Scientist: The target is a bacterial DUF3658 domain-containing protein, and the starting binder is a nanobody.
Target sequence: MVDAVVEQVDRFILGFANAHWQKVAMVIAVAMTSRDLEFPDDVDDAELVASRVVALIEGGLLECRGDPAEWRHSEVRLVAG
Starting nanobody sequence: QVQLVESGGGLVQAGGSLRLSCAASGRTDDIFAMGWFRQAPGKEREFVAAIVWINGITYYADSVKGRFTISRDNAKNTVYLQMNSLKPEDTAVYYCAALETPTRRLPREELYDYWGQGTQVTVSS

In silico complex, binder last:
């Protein structure tokens, strides 16, 4: 069963990403400042977003430039096609 | 290690304005947000304002909304607090603070990693 929070975060990341390279730090900052996301009080919201970026890269939905574990120094874009 | 240095405090008449500056130095690349807190005599330190570094989104305590403006200069690693329409109740030591770990909870002072020495703001009636 897919966690509703995980699905919401994945949808947010994929909706923000496009064909241009974007800093993962910006993806996280937009997520932390967005009114469109709701996080349970007991969830580490930034860690969740960072982990979903890695998961989407591993799943082939995002392309990564730089080390995805180093979100301050990496970039992502949507995989073409 | 990040060092924070505040400046711009002083004595001002009620209704007046002051601009505080906070210059960050050292290993500043990892800063997520910077903010201002204040502590009046006999009171607990309270949140004033914060700004998220990379996207410039700002947050304010209700007591200062419309009167105070936080801003940044990325090139100088400096944050500013423009304080207008000052009231005697704004009298406090103002502290600059910096936070590395991204969060949606910027008013929570326990999350801030680095603190300046504080600068006194005194608003006379």
């Amino acid at each position: 069963m897919v966690d509703a929070v995980v699905e919401q975060v994945d949808r947010f990341i994929l909706g923000f990403a496009n064909a241009h390279w974007q800093k993962v730090a910006m993806v996280i900052a937009v997520a932390m400042t967005s009114r469109d996301l709701e996080f349970p009080d007991d969830v580490d919201d930034a860690e969740l977003v960072a982990s979903r970026v890695v998961a989407l890269i591993e799943g082939g939905l995002l392309e990564c430039r730089g080390d995805p574990a180093e979100w301050r120094h990496s970039e992502v874009r949507l995989v073409a096609g | 290690q990040v060092q924070l240095v505040e400046s711009g405090g002083g004595l001002v008449q009620a209704g007046g304005s002051l601009r505080l500056s906070c210059a960050a130095s050292g290993r500043t690349d990892d800063i997520f947000a910077m903010g201002w807190f204040r502590q009046a005599p006999g009171k607990e330190r309270e949140f004033v304002a914060a700004i998220v570094w990379i996207n410039g989104i700002t947050y304010y305590a209700d007591s200062v909304k419309g009167r105070f403006t936080i801003s940044r200069d990325n090139a100088k690693n400096t944050v500013y607090l423009q304080m207008n329409s000052l009231k005697p109740e704004d009298t406090a030591v103002y502290y600059c603070a910096a936070l590395e770990t991204p969060t949606r909870r910027l008013p929570r002072e326990e999350l801030y990693d680095y603190w300046g020495q504080g600068t006194q703001v005194t608003v006379s009636s």
Everything said here about structure and binding is drawn from computational predictions, not from measurements.

Scientist: Counting residues straight along each chain, the first mutation is R104T, in the nanobody's CDR3 loop. What does it do?

Colleague: It is predicted to boost binding, so R104T is carried forward. In the starting model, the R104 side chain hydrogen-bonds to the backbone of the target's A31, S34 and L37 and lies against M32, F39 and D45. T104 still rests on M32 and F39, but now bonds to D45 through both its backbone and its side chain. Nearby, T103 gains a hydrogen bond to D45, and the R105 side chain reaches the backbone of P40 and V43. The cost is in CDR1, where D30 loses its salt bridge to the target's R72. A likely reason for the gain is that a small hydroxyl side chain suits the spot beside acidic D45.

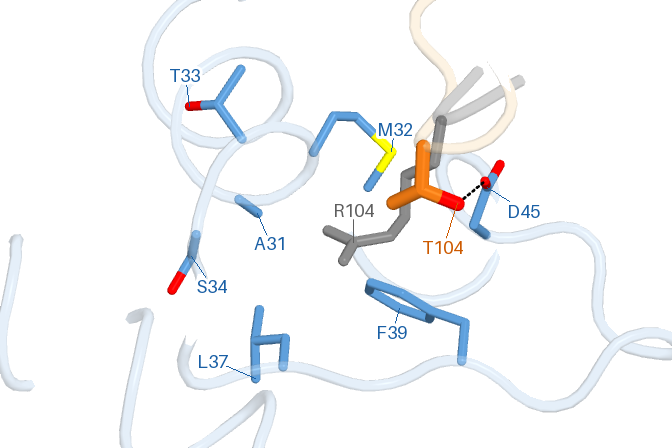
R104T, with the old side chain in gray, the new one in orange and target residues including M32, F39 and D45 in blue. In every panel, a dashed line is a polar contact in that particular model; a bond that most other predictions lack is treated as absent in the text.

Scientist: Next, the best design so far takes T104N and R108Y together, both in CDR3. How does that mutant fare?

Colleague: Binding is predicted to diminish sharply, and both mutations are dropped. T104 had its contacts with M32, F39 and D45, while R108 only grazed the target's D41. Neither new side chain is placed with confidence, so there are no new contacts to read. Asparagine is polar too, so the chemistry alone doesn't explain the drop, and the two mutations can't be separated.

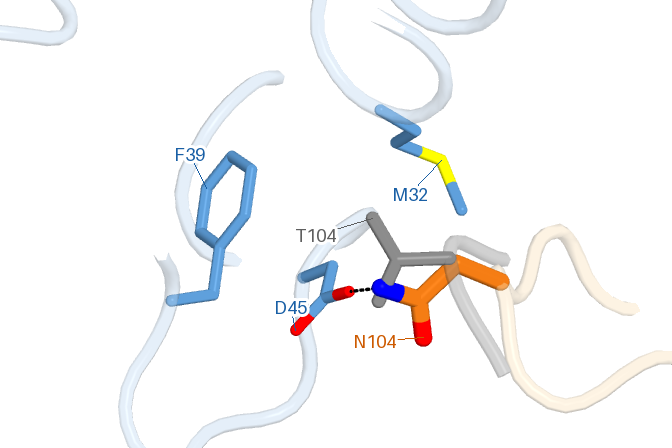
T104N beside the target's M32, F39 and D45.

Scientist: What about Y59H in CDR2 with R105T in CDR3?

Colleague: This pair is also predicted to diminish binding by a wide margin, so the best design so far stands. Y59 makes only light contact with M32 and T33. R105 does much more: it forms a salt bridge with D45 and hydrogen-bonds to the backbone of P40 and V43. The model doesn't settle either replacement. Threonine carries no charge, so losing the salt bridge probably hurts, though Y59H may contribute.

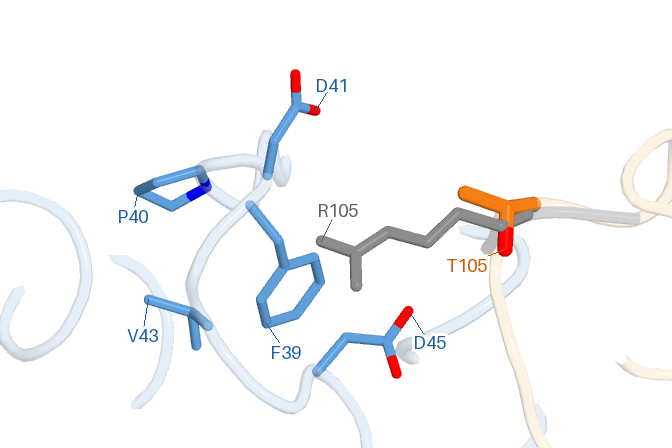
R105T laid onto the earlier design's pose, near the target's P40, V43 and D45.

Scientist: Then I54M in CDR2, paired with R108N in CDR3?

Colleague: Predicted binding falls a long way, and neither mutation is kept. Yet M54 touches more of the target than I54 did, adding A25 and A29 to M26. N108 has no lasting contact, D30 and E100 regain backbone hydrogen bonds to R72, and P102 reaches A46. The one visible loss is T103's hydrogen bond to D45. That may matter, but the contacts don't account for so large a drop.

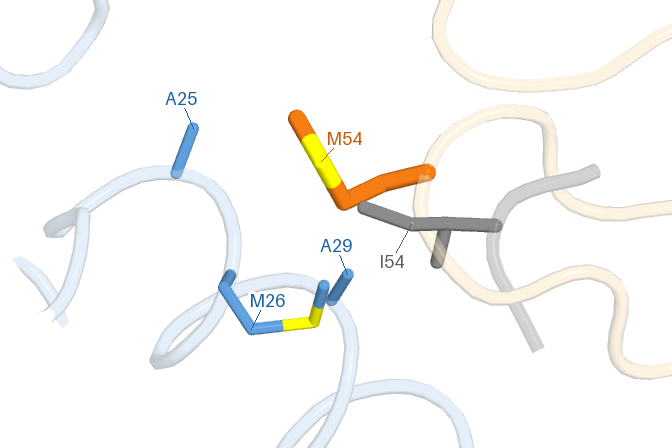
I54M against the target's A25, M26 and A29.

Scientist: Suppose position 104 goes back to arginine while its neighbor changes: T104R with R105G?

Colleague: That mutant is predicted to diminish binding greatly, so T104 and R105 both stay. R104 again hydrogen-bonds to the backbone of A31 and S34 and packs against M32 and F39, but its bonds to D45 are gone. G105 holds nothing steadily, and T103 also lets go of D45. D30 and E100 recover contacts with R72, and I54 picks up A25, without rescuing the result. Glycine has no side chain to replace R105's charge, which probably explains part of the loss.

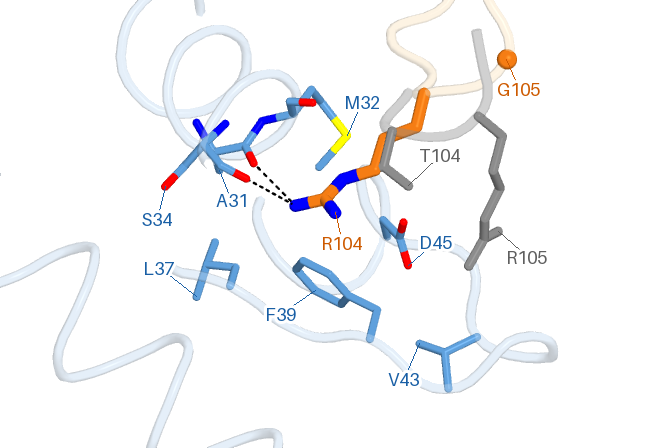
T104R and R105G near the target's A31, M32, F39 and D45.

Scientist: How about two ring-bearing replacements, F32W in CDR1 and T104H in CDR3?

Colleague: The prediction is again a large drop in binding, and the best design so far is unchanged. The contacts give little warning. W32 covers A29 and M32 just as F32 did, and H104 keeps the M32, F39 and D45 contacts of T104, even packing on D45 as well. I54 also gains A25. Both side chains are bulkier than the ones they replace, which might strain the fit, but the modelled contacts don't show it.

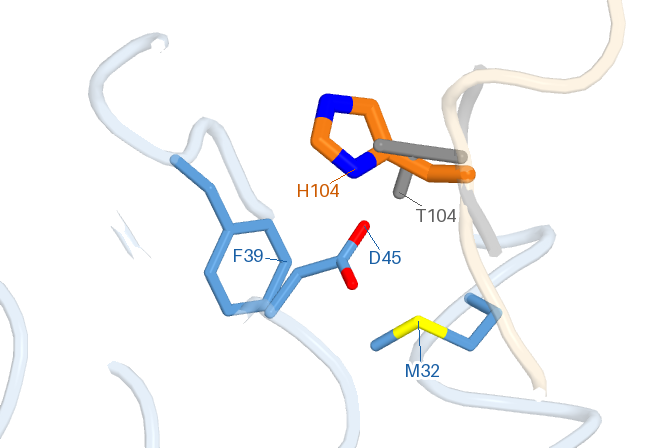
T104H with the target's M32, F39 and D45.

Scientist: Now a charged pair in CDR3, T101K and T103E?

Colleague: Binding is predicted to diminish severely, so both threonines remain. T101 sits lightly against R72, and T103 hydrogen-bonds to D45. Neither new side chain has a reliable position. Each mutation does bring a charge toward a target residue of the same sign, lysine near R72 and glutamate near D45, so repulsion is a reasonable inference.

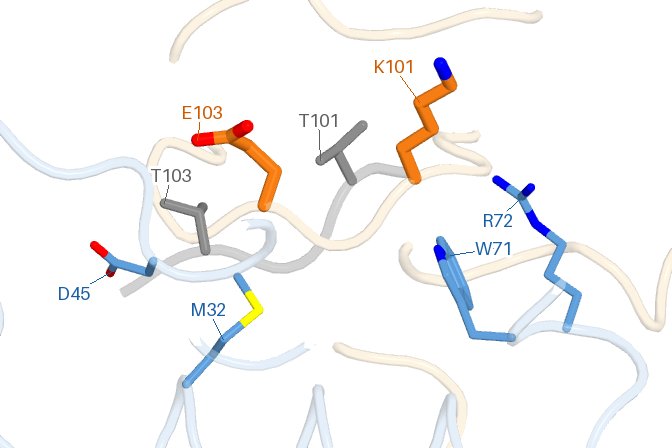
T101K and T103E near the target's D45 and R72.

Scientist: And N55S in CDR2 with T103L in CDR3?

Colleague: The mutant is rejected, with a large predicted loss of binding. N55 hydrogen-bonds to T33 and T103 to D45; the model places neither replacement with confidence. The leucine side chain cannot hydrogen-bond to D45, a plausible source of trouble, but the share owed to N55S is unknown.

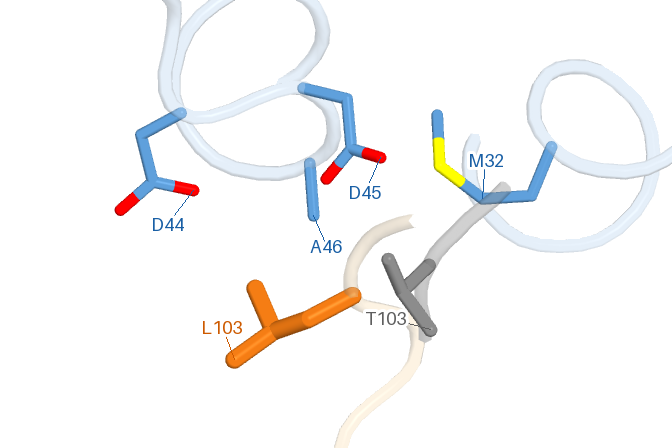
T103L laid onto the earlier design's pose, near the target's M32 and D45.

Scientist: What if aromatic side chains take both places, T103F and R105W?

Colleague: Far weaker binding is predicted, and the best design so far keeps T103 and R105. Those two give D45 a hydrogen bond and a salt bridge, while R105 also holds the backbone of P40 and V43. The aromatic pair has no dependable placement. Neither ring offers a positive charge to D45, which probably counts against the mutant.

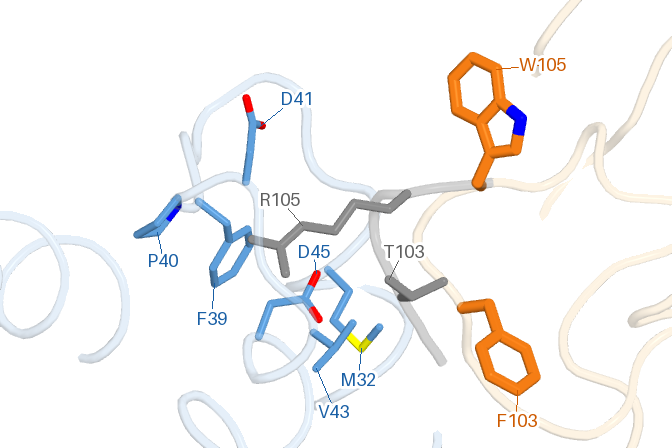
T103F and R105W near the target's F39, P40, V43 and D45.

Scientist: P102S is a single mutation in CDR3. What happens there?

Colleague: On its own, it is predicted to diminish binding strongly, so P102 stays. The proline lies against I28 and W71, a nonpolar patch of the target. S102 isn't confidently positioned. Serine is smaller and polar, so it likely covers that patch poorly, and here no second mutation clouds the reading.

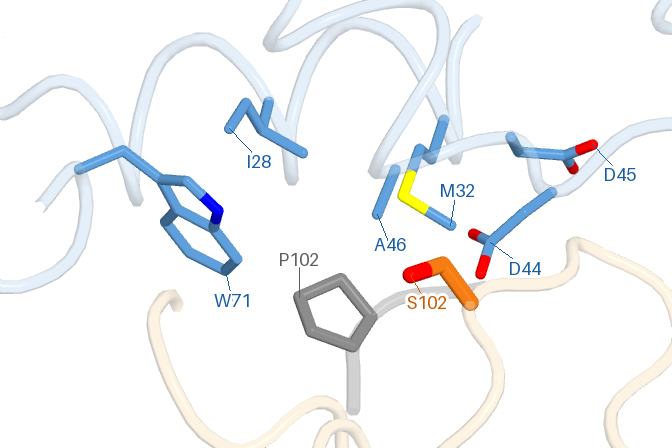
P102S near the target's I28 and W71.

Scientist: Two gentle changes next: Y59F in CDR2 and T103S in CDR3?

Colleague: Gentle or not, they are predicted to cut binding heavily, and neither is adopted. Y59 only brushes M32 and T33, and T103 hydrogen-bonds to D45. Phenylalanine keeps the ring and serine keeps a hydroxyl, yet neither residue is placed reliably. The contacts offer no explanation for the size of the loss.

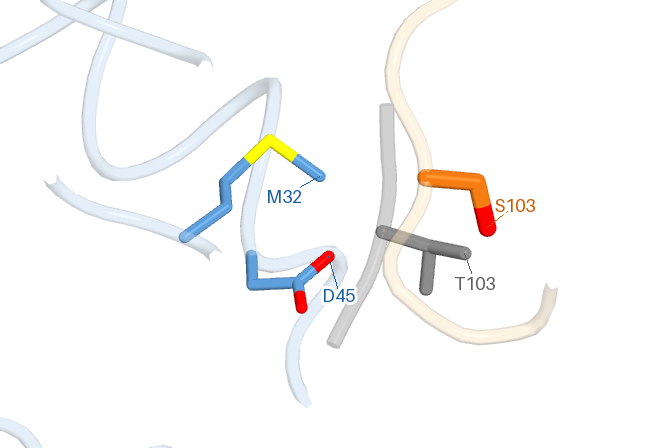
T103S near the target's M32 and D45.

Scientist: And Y59L with T104S?

Colleague: Predicted binding is essentially unchanged, so the best design so far stays as it was. S104 keeps both hydrogen bonds to D45 and the contact with M32, but loses F39. L59 has no lasting contact. Elsewhere D30 regains its salt bridge with R72, and I54 reaches A25. Serine shares threonine's hydroxyl, which may be why position 104 tolerates it.

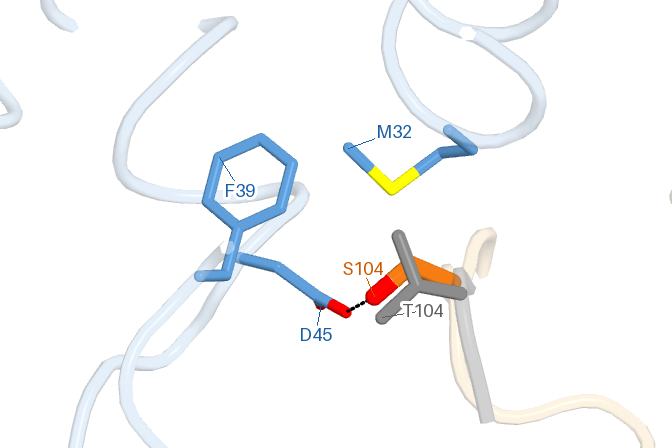
T104S beside the target's M32, F39 and D45.

Scientist: Consider V52A in CDR2 together with L106V in CDR3.

Colleague: This pair is predicted to boost binding, and both mutations are carried forward. V52 packs on T33, whereas A52 only grazes it; position 106 has no steady target contact before or after. Around them, F32 and N55 now pack on T33, and P102 on M32. The smaller alanine may leave room for those neighbors, though L106V could share the credit.

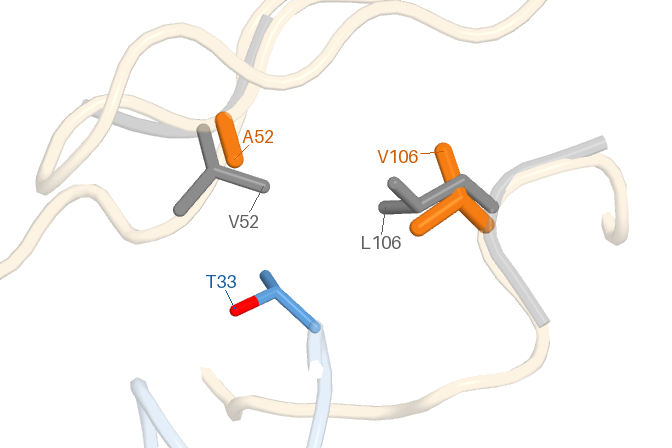
V52A and L106V, with the target's T33.

Scientist: Back to position 59, this time alone: Y59M?

Colleague: It is predicted to diminish binding, plainly but less drastically than many of the others, so Y59 stays. The tyrosine's light touch on M32 and T33 disappears, and P102 loses A29. Methionine lacks the tyrosine's polar hydroxyl, which may matter, but such small contact changes leave the cause uncertain.

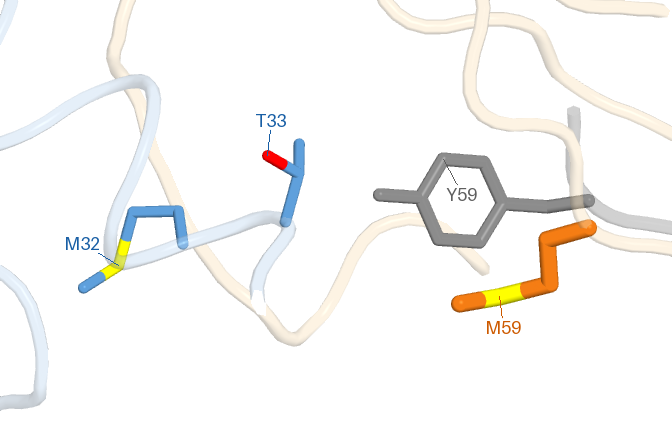
Y59M near the target's M32 and T33.

Scientist: W53L and I54V, side by side in CDR2?

Colleague: Together they are predicted to boost binding, and both join the best design so far. Position 53 makes no steady contact with either residue. At 54, isoleucine packs on M26, while valine settles on A29 and V30. A slightly smaller nonpolar side chain may fit this helix surface better, but W53L was not tested apart from it.

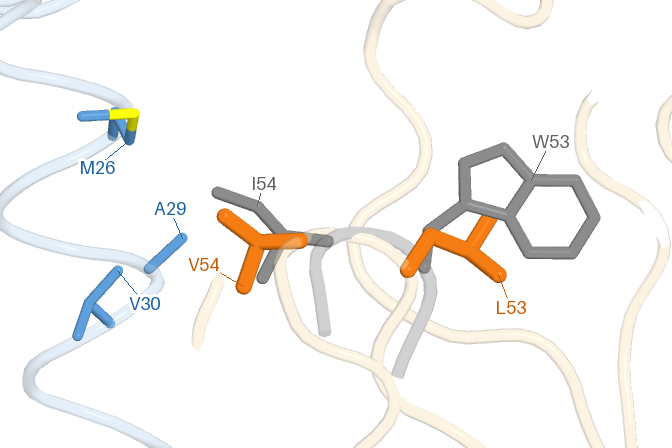
W53L and I54V near the target's M26, A29 and V30.

Scientist: What do I57V in CDR2 and P102R in CDR3 do?

Colleague: They are predicted to diminish binding greatly, and neither is kept. I57 packs on T33, and P102 now covers I28, A29, M32 and W71. Both replacements lack a trustworthy position. Arginine would bring a charge into a largely nonpolar patch, a likely problem, while the effect of I57V remains unresolved.

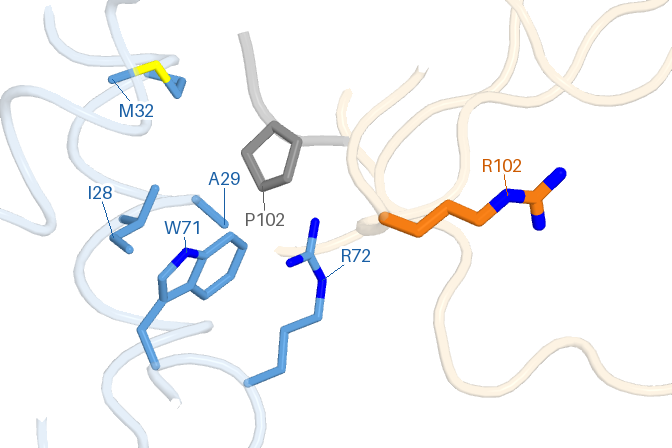
P102R laid onto the earlier design's pose, near the target's I28, A29, M32 and W71.

Scientist: And T104K with R105L?

Colleague: A steep loss of binding is predicted, so the best design so far is retained. K104 packs on M32, F39 and D45, and its side chain reaches the backbone of S34 and L37, but only its backbone still hydrogen-bonds to D45. L105 barely meets D45, giving up the salt bridge and the bonds to P40 and V43. Leucine's lack of charge probably hurts, though T104K may add to the loss.

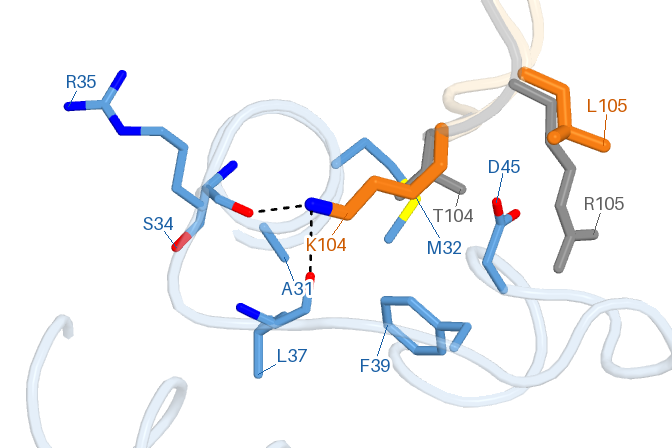
T104K and R105L near the target's M32, S34, L37, F39 and D45.

Scientist: So which design comes out on top?

Colleague: The one carrying R104T, V52A, L106V, W53L and I54V, with predicted binding far better than the start.
Final nanobody sequence: QVQLVESGGGLVQAGGSLRLSCAASGRTDDIFAMGWFRQAPGKEREFVAAIALVNGITYYADSVKGRFTISRDNAKNTVYLQMNSLKPEDTAVYYCAALETPTTRVPREELYDYWGQGTQVTVSS

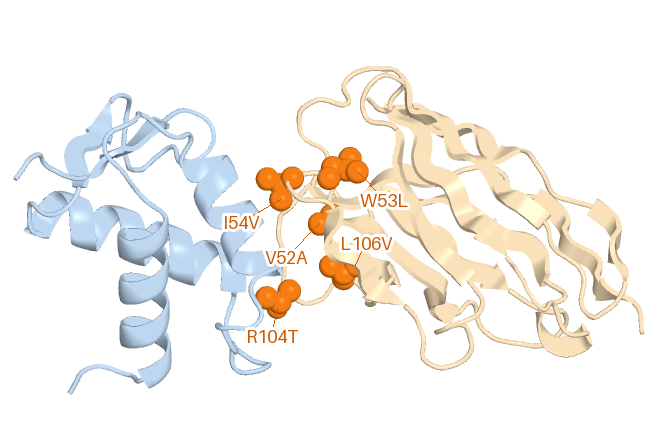
The whole final complex, with the target in pale blue, the binder in pale orange and the side chains that differ from the start as orange spheres.

Scientist: What does this target want from a binder?

Colleague: The predictions favor a CDR3 that pairs polar and positive groups with the target's acidic D45. At 104, a small hydroxyl side chain looks best: threonine improves on arginine, and serine appears equivalent when paired with Y59L. Asparagine, arginine, histidine and lysine all accompany large losses there, though always with a second mutation. At 105, arginine is favored for its charge and its reach to P40 and V43; every replacement tried coincides with a steep drop, again never alone. Threonine is the safest choice at 103, where even serine appears in a failing pair.

P102 has the clearest support, since P102S fails by itself. Its nonpolar patch, I28, A29, M32 and W71, calls for a compact nonpolar side chain and seems a poor home for polar or charged ones.

In CDR2, the predictions favor small nonpolar residues at 52 and 54, alanine and valine, although each arrived with a partner. N55 and I57 both meet T33 and are best left alone, as is F32 in CDR1, which covers A29, M32 and T33. Y59 also merits keeping: it touches little, but methionine alone does worse there. Above all, avoid placing negative charge near D45 or giving up R105's positive one.